# Sequence edits in a minibinder against YhbS

The target was the putative N-acetyltransferase YhbS.

Target sequence: MYVPITDDDVPAVAALMNRAYRGAGRARSWAVETDYIGGDRTTVEAFRADLAGRPAATALKWVEGPSFIGCVWLEPLGAGVWYLGSFAIEPERQNGGLGRVLLAAAEDWVRERGGGRVRMTVINLRQTLIAWYVRRGYRTTGETEPFPYGDDRFGAPLRDDLGFVVLEKDL

Starting binder sequence: MDIDKDDLKFHAEILGYKLKGEEIPEDKKPMYHPDDPDYKIVLRIYRSLGGNYEKLAEYVKRRTQ

Backbone model:
């Protein structure tokens, strides 16, 4: 089941994002950034502020029975282009291609709402993750975005050469 | 060892090119990175099968049907 989160879900979603993006190196999360960025990925307050500030966005939870498996942020940018972010699978559950399943579901969500293109950013040093998205039909656009040094919403950068590469997929 | 079926198949093909001394096709190069944990899983399976590519191919076929 892929359903929009409620305010009551925010603590669980924030905890999942922190486990997935900032978990101990022993968790084999494909989203782990601990070599590049320290500290928490988000907080309950920050995530609620993001939701309030972006009313056109939808944060989806993936649940099966009592299990909370993953989450994804989807936001229309106009002209049929949608942003995909905050993409996370529970690290203890990331075996067996669950990331592919969630990504396909997110793309279906966008398609069902008339979207024709998905846009995302990936930390430039995450080359295996970039390759993973390319295998899912994404392409690098050649566009980059600066890493927000001085803004702690992404945590504490551990390197001075961070940036975002932009990926897109036509649906 | 759990791995997505498509990624298992993909990385077994990559290993095949490398074992034959062939170049990875240009359209597949951006899909591959030597440090990919899924590629390392395929290498581990290959080694556990005695370095026998035909046995790896059988393994992949069973898991992707």

None of these binders was made or assayed, and all structures and binding effects were computed.

## Binder helix 1 and the stretch from helix 2 to helix 3

The edits D7A in helix 1 and P30I in helix 2 were predicted to reduce affinity relative to the starting binder, which remained the working design. They removed a negative charge and replaced a rigid proline with a branched hydrophobic residue. Neither binder could be placed reliably on the target, so no contact explained the loss.

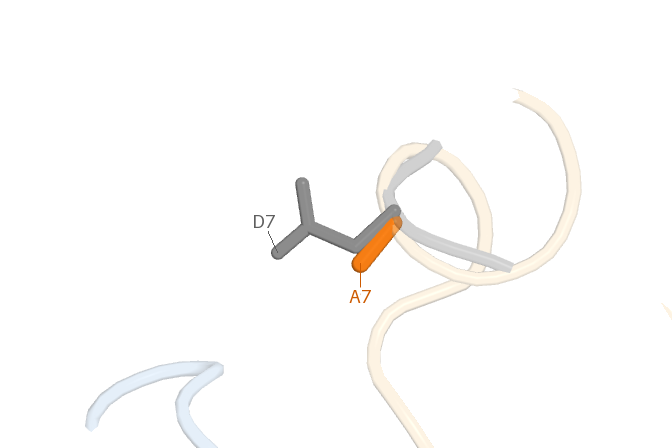
D7A, with the old binder overlaid on the new pose, the old side chain gray and the new one orange; target residues, blue in close-ups, are too distant to appear. Throughout, dashed lines are the polar contacts of just the one model drawn; the discussion ignores those that don't recur across predictions.

When D7E and F10W were introduced into helix 1, the prediction was for essentially unchanged binding, and they were not kept. Both enlarged a side chain while preserving its acidic or aromatic character. That may be why they mattered little, although the binding mode remained uncertain.

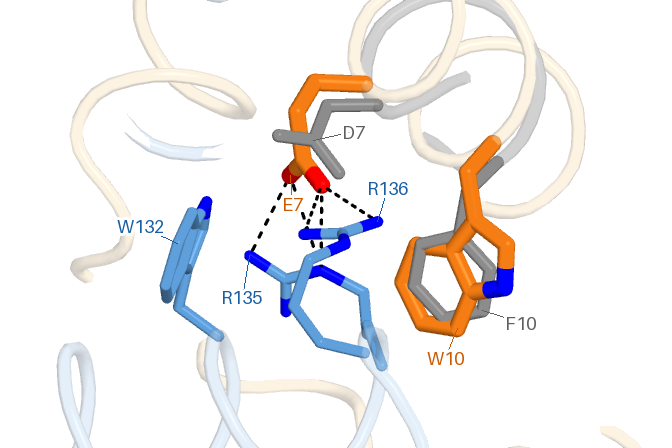
D7E and F10W, with target W132, R135 and R136.

Against the working design, D4E in the N-terminal loop with D6A, D7K and F10K in helix 1 lowered predicted affinity. The helix lost acidic and aromatic groups and gained lysines. The shift toward positive charge may have been unfavorable, but there was no dependable complex to support that reading.

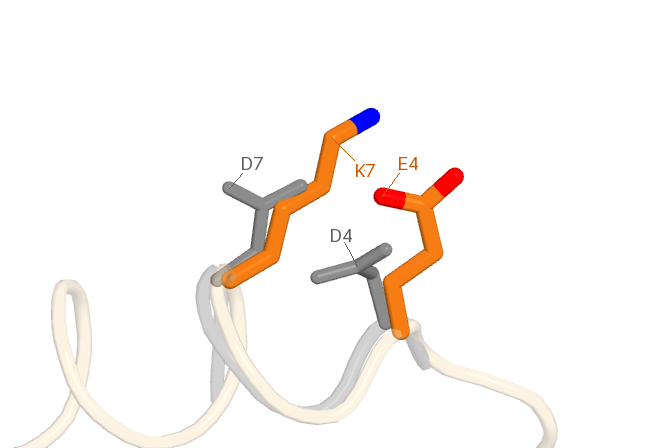
D4E and D7K, with the old binder overlaid on the new pose and no target residue in range.

Combining D6Q and D7E with M31E in helix 2 and D35H in the following loop left modelled binding about the same. These edits redistributed negative charge without settling where the binder sat, and none was carried forward.

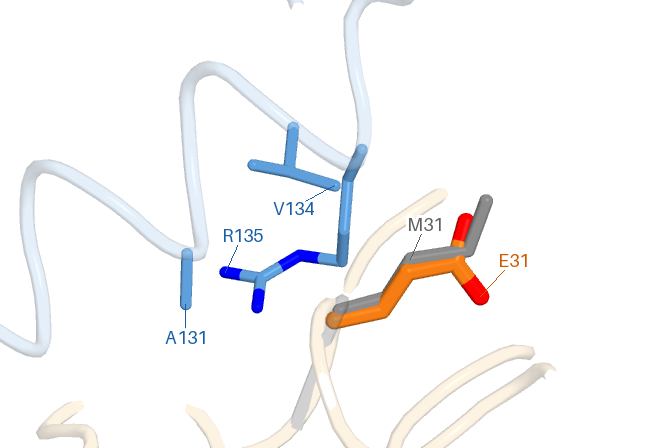
M31E, with target A131, V134 and R135.

Under F10L and the loop edits D2E, H33E and D36E, predicted affinity went down. Helix 1 lost an aromatic ring, while the loops gained longer acids and extra negative charge. The pose was too uncertain to assign a cause.

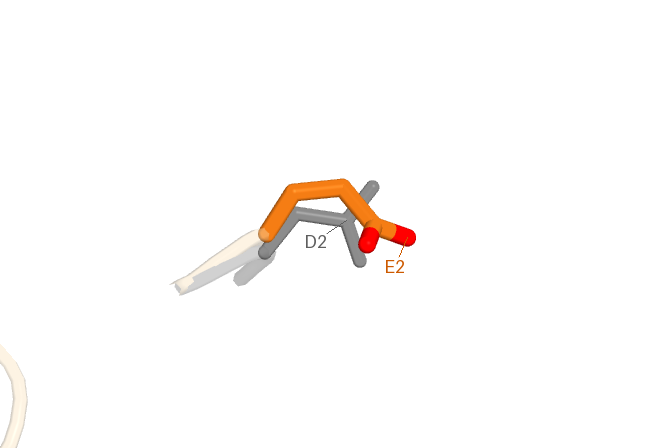
D2E, with the old binder overlaid on the new pose and no target residue nearby.

The variant carrying D36E and D38N was modelled as a weaker binder. It lengthened a loop acid and neutralized another near the start of helix 3. This suggested a sensitivity to side-chain length or charge there, though no contacts could be established.

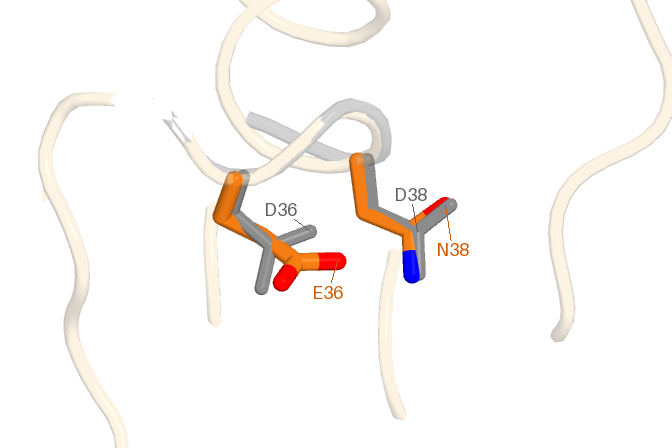
D36E and D38N, with the old binder overlaid on the new pose and no target residue close enough to draw.

The set F10E, M31H, D35Y and D36E was predicted to be affinity-reducing. It exchanged a ring for an acid in helix 1 and placed rings in helix 2 and the next loop. Without a trustworthy placement, the decline had no structural explanation.

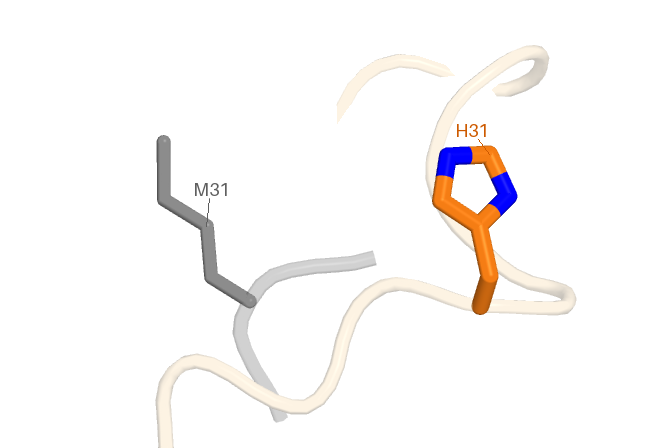
M31H, with the old binder overlaid on the new pose and no target residue in range.

When D6N and M31A were introduced, the computed verdict was impaired binding. Helix 1 lost a charge with little change in shape, and a helix 2 side chain shrank to a methyl group. Either could have been responsible, and the docking stayed ambiguous.

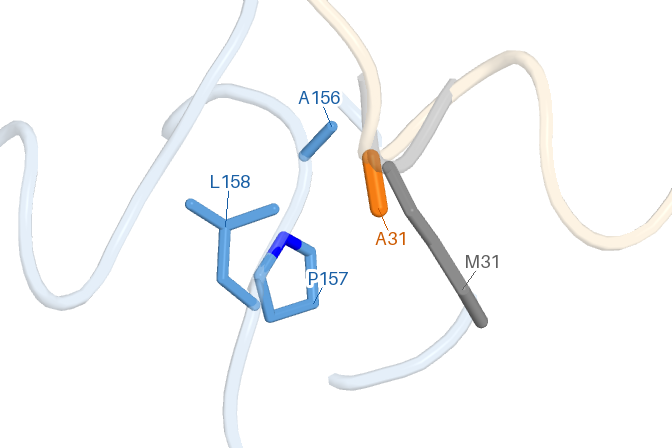
M31A, with the old binder overlaid on the new pose, beside target A156, P157 and L158.

Relative to the working design, D6S, D7S, F10L and D35T lowered expected affinity. Small hydroxyl-bearing residues replaced the aspartates, and leucine replaced the ring. Lost negative charge was a plausible cause, but the complex was again poorly defined.

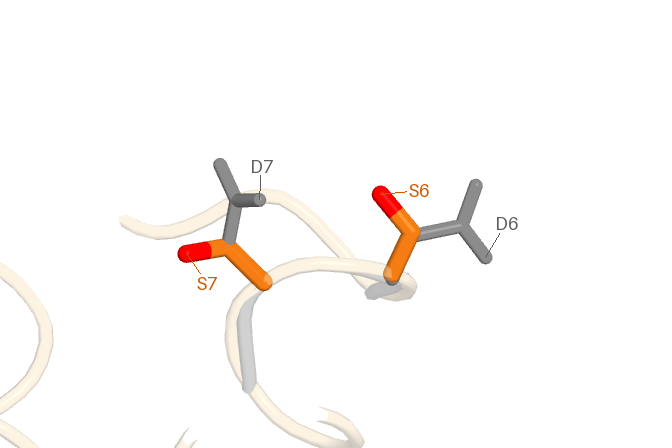
D7S and D6S, with the old binder overlaid on the new pose and no target residue nearby.

Together, H11F in helix 1 and M31Q in helix 2 made predicted binding far stronger, and this variant became the working design. Unlike its parent, it adopted a well-defined pose. Binder F11 lay against target R135, while binder Q31 rested against target V134 and R135 and formed a backbone hydrogen bond to R135.

Arginine offers an aliphatic stem and a flat cationic head, both of which can suit a phenyl ring. Glutamine can pack alongside it while remaining comfortable in water. The edits may therefore have cooperated around the same target residue, but their contributions were not separated.

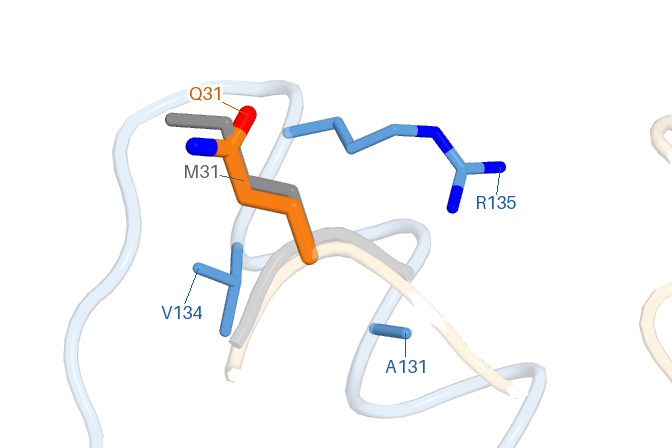
M31Q, with target A131, V134 and R135.

## Contacts around target R100, T128 and R135

Under D2S, D6W, D35H and P37T, predicted affinity fell sharply. In the working design, binder D6 formed a salt bridge with target R100, and binder P37, in helix 3, packed against target S29 and T128. Binder D2 only grazed target Q94 to G96, as binder D35 did target T128. The variant had no reliable placement. Tryptophan cannot replace an ion pair, which made D6W a likely contributor, although losing the proline may also have mattered.

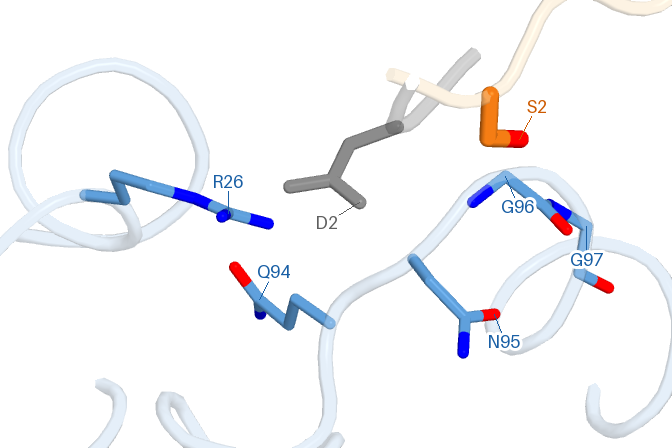
D2S, with the variant overlaid on the earlier pose, beside target R26 and Q94 to G97.

The variant with I3Y and P30F behaved in the model as a much poorer binder. Binder I3, in the N-terminal loop, had made marginal contact with target G96, and binder P30 with target A131 and V134. With aromatic rings at both positions the pose became uncertain. The rings may have been too bulky, but such light original contacts did not explain the size of the loss.

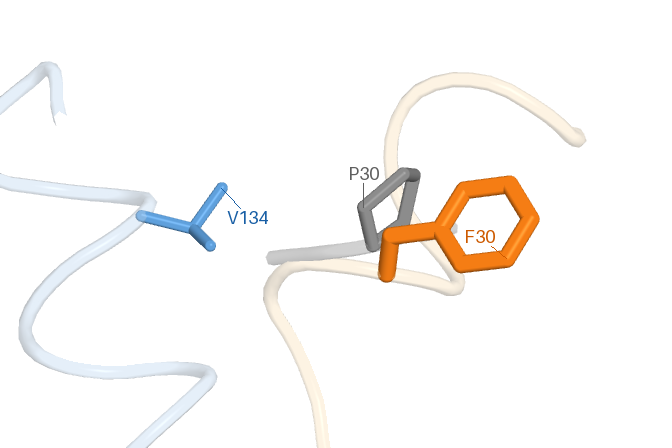
P30F, with target V134.

The combination D2E, D6Y, D38E and I41A was predicted to reduce affinity greatly, and the defined pose disappeared. D6Y removed the acid paired with target R100. D38E kept its charge but may have disturbed the geometry of the salt bridge from binder D38 to target R135. Binder I41 had no persistent target contact, so any effect there was probably indirect, perhaps through helix 3 packing.

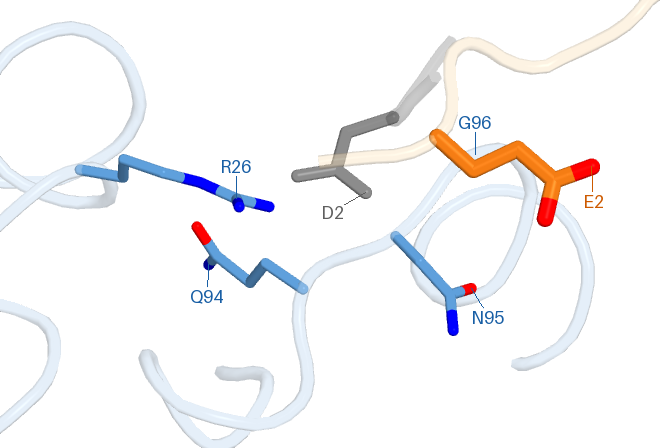
D2E, with the variant overlaid on the earlier pose, beside target R26, Q94, N95 and G96.

When D7G, F11L, D36E and D38R were introduced, modelled binding was severely impaired. Every replaced residue had engaged target R135: binder F11 by packing, and binder D7, D36 and D38 by salt bridges. D7 had also paired with target R136, and D36 had leaned on target T128. The variant could not be positioned with confidence. Removing acids and bringing an arginine to this basic patch probably spoiled the charge match, and glycine may have loosened helix 1.

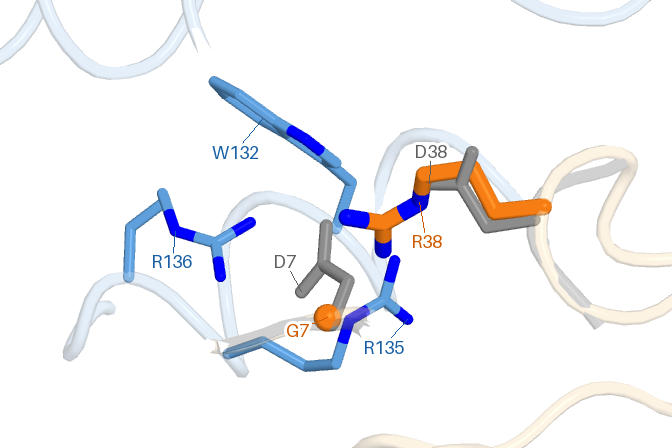
D7G and D38R, with the variant overlaid on the earlier pose, beside target W132, R135 and R136.

With the working design as the baseline, D2E, D6Y, F10E and Q31I lowered predicted affinity by a wide margin and left no clear binding mode. The acid at binder position 6 was again unavailable to target R100, and the F10 ring that had rested on target R135 was gone. A β-branched isoleucine may also have fitted target V134 and R135 less well than binder Q31 had.

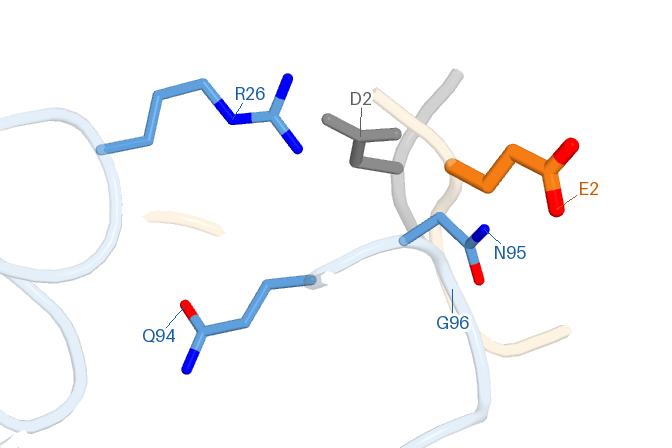
D2E, with the variant superimposed on the earlier pose, near target R26 and Q94 to G96.

The pair D6V and H33I made computed binding far weaker, and the placement became unreliable. Valine could not maintain the salt bridge to target R100, and isoleucine replaced a loop histidine that had packed against target Q127 and T128. Both edits offered nonpolar groups to charged or polar partners, a plausible mismatch at either site.

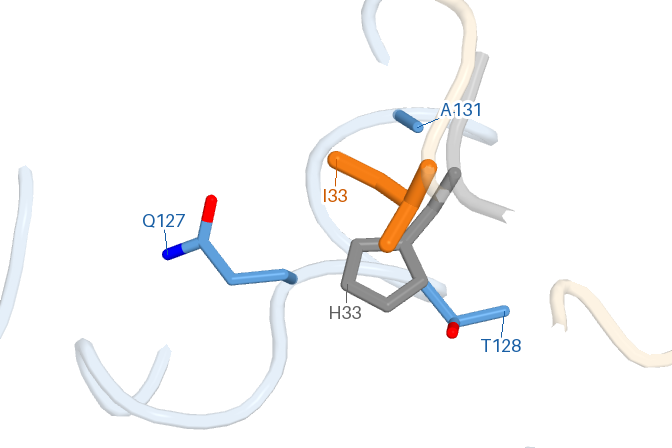
H33I, with target Q127, T128 and A131.

## The binder's N-terminal loop and the interface rim

Under M1Y, D6E, P30I and L43K, predicted affinity rose sharply, and all were carried into the working design. Binder M1 had lacked a stable contact, whereas Y1 lay against target Q94 and G96 and made a backbone hydrogen bond to Q94. Binder D2 also gained a main-chain hydrogen bond with the backbone of target Q94.

Binder E6 kept the salt bridge to target R100, packed against that residue and also paired with target R136, presumably through its longer reach. Binder I30 turned a glancing contact with target V134 into hydrophobic packing. Position 43 in helix 3 had no steady contact before or after, and binder P37 lost its packing against target T128. No single edit could be credited, and P30I had earlier appeared in an unfavorable variant alongside D7A.

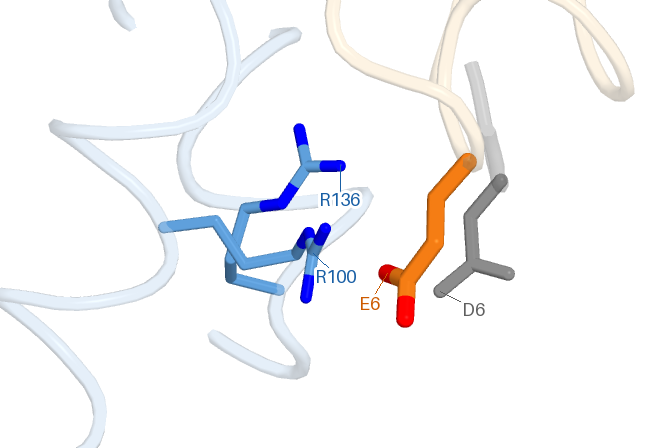
D6E, with target R100 and R136.

The variant carrying E13A, K29R, Y32F and R47E was modelled as an improved binder and became the working design. Binder positions 13, 29 and 47, in helices 1, 2 and 3 respectively, made no lasting target contact in either form. Loop residue 32 brushed target A131 with or without its hydroxyl. The contacts did not explain the gain, which may have involved the binder's own fold or overall charge.

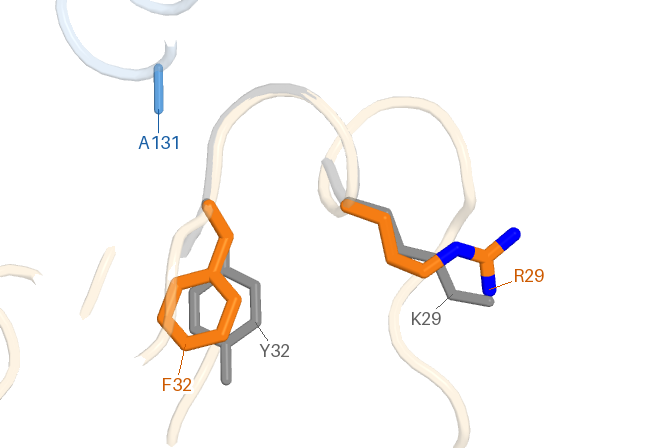
Y32F and K29R, with target A131.

The edits D4G and F11Y were predicted to be strongly affinity-reducing and were discarded. Binder D4 had packed against target G97 and R100 and formed a salt bridge with R100, while binder F11 had lain on target R135. The variant no longer docked convincingly. Glycine removed the acid and probably made the loop more flexible, and the tyrosine hydroxyl may have been hard to accommodate. Either edit could have caused the loss.

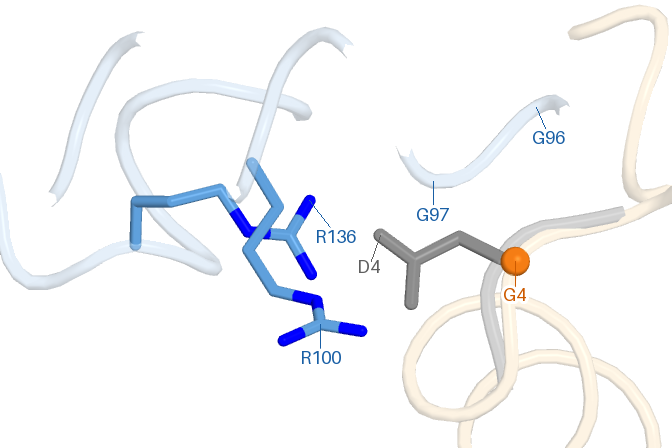
D4G, with the variant overlaid on the earlier pose, beside target G96, G97, R100 and R136.

## The whole interface

The best design carried M1Y, D6E, H11F, E13A, K29R, P30I, M31Q, Y32F, L43K and R47E. It had a confidently modelled interface and was predicted to bind far better than the starting binder.

Final binder sequence: YDIDKEDLKFFAAILGYKLKGEEIPEDKRIQFHPDDPDYKIVKRIYESLGGNYEKLAEYVKRRTQ

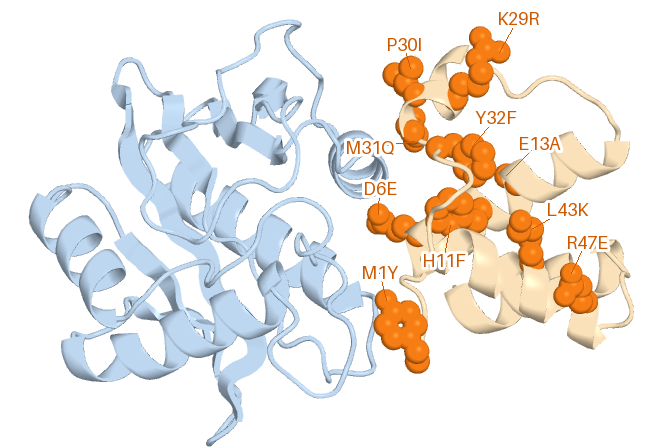
The final complex, with the target pale blue, the binder pale orange and side chains that differ from the start as orange spheres.

The predictions favored acids facing the target's arginines: binder D4 and E6 at target R100, binder E6 and D7 at target R136, and binder D7 and D36 at target R135. They also favored packing around these ion pairs, with the phenyl rings of binder F10 and F11 on target R135, the aliphatic I30 on target V134, and the neutral, polar Q31 against both. At the edges, the aromatic Y1 and the backbone of binder D2 engaged target Q94 and G96. The polar ring of binder H33 sat by target Q127 and T128, with this residue also hydrogen-bonding to Q127.

Predicted binding was worse in variants that removed the acid at binder position 4 or 7, placed a hydrophobic residue at 6, lengthened or replaced D36 or D38, or put a charged residue or leucine at 10. The same held for leucine or tyrosine at 11, phenylalanine at 30, and isoleucine at 31 or 33. Because every edit came with others, these single-position preferences remained inferences. Overall, the predictions favored keeping the acids and the aromatic packing together on the target's arginine-rich surface.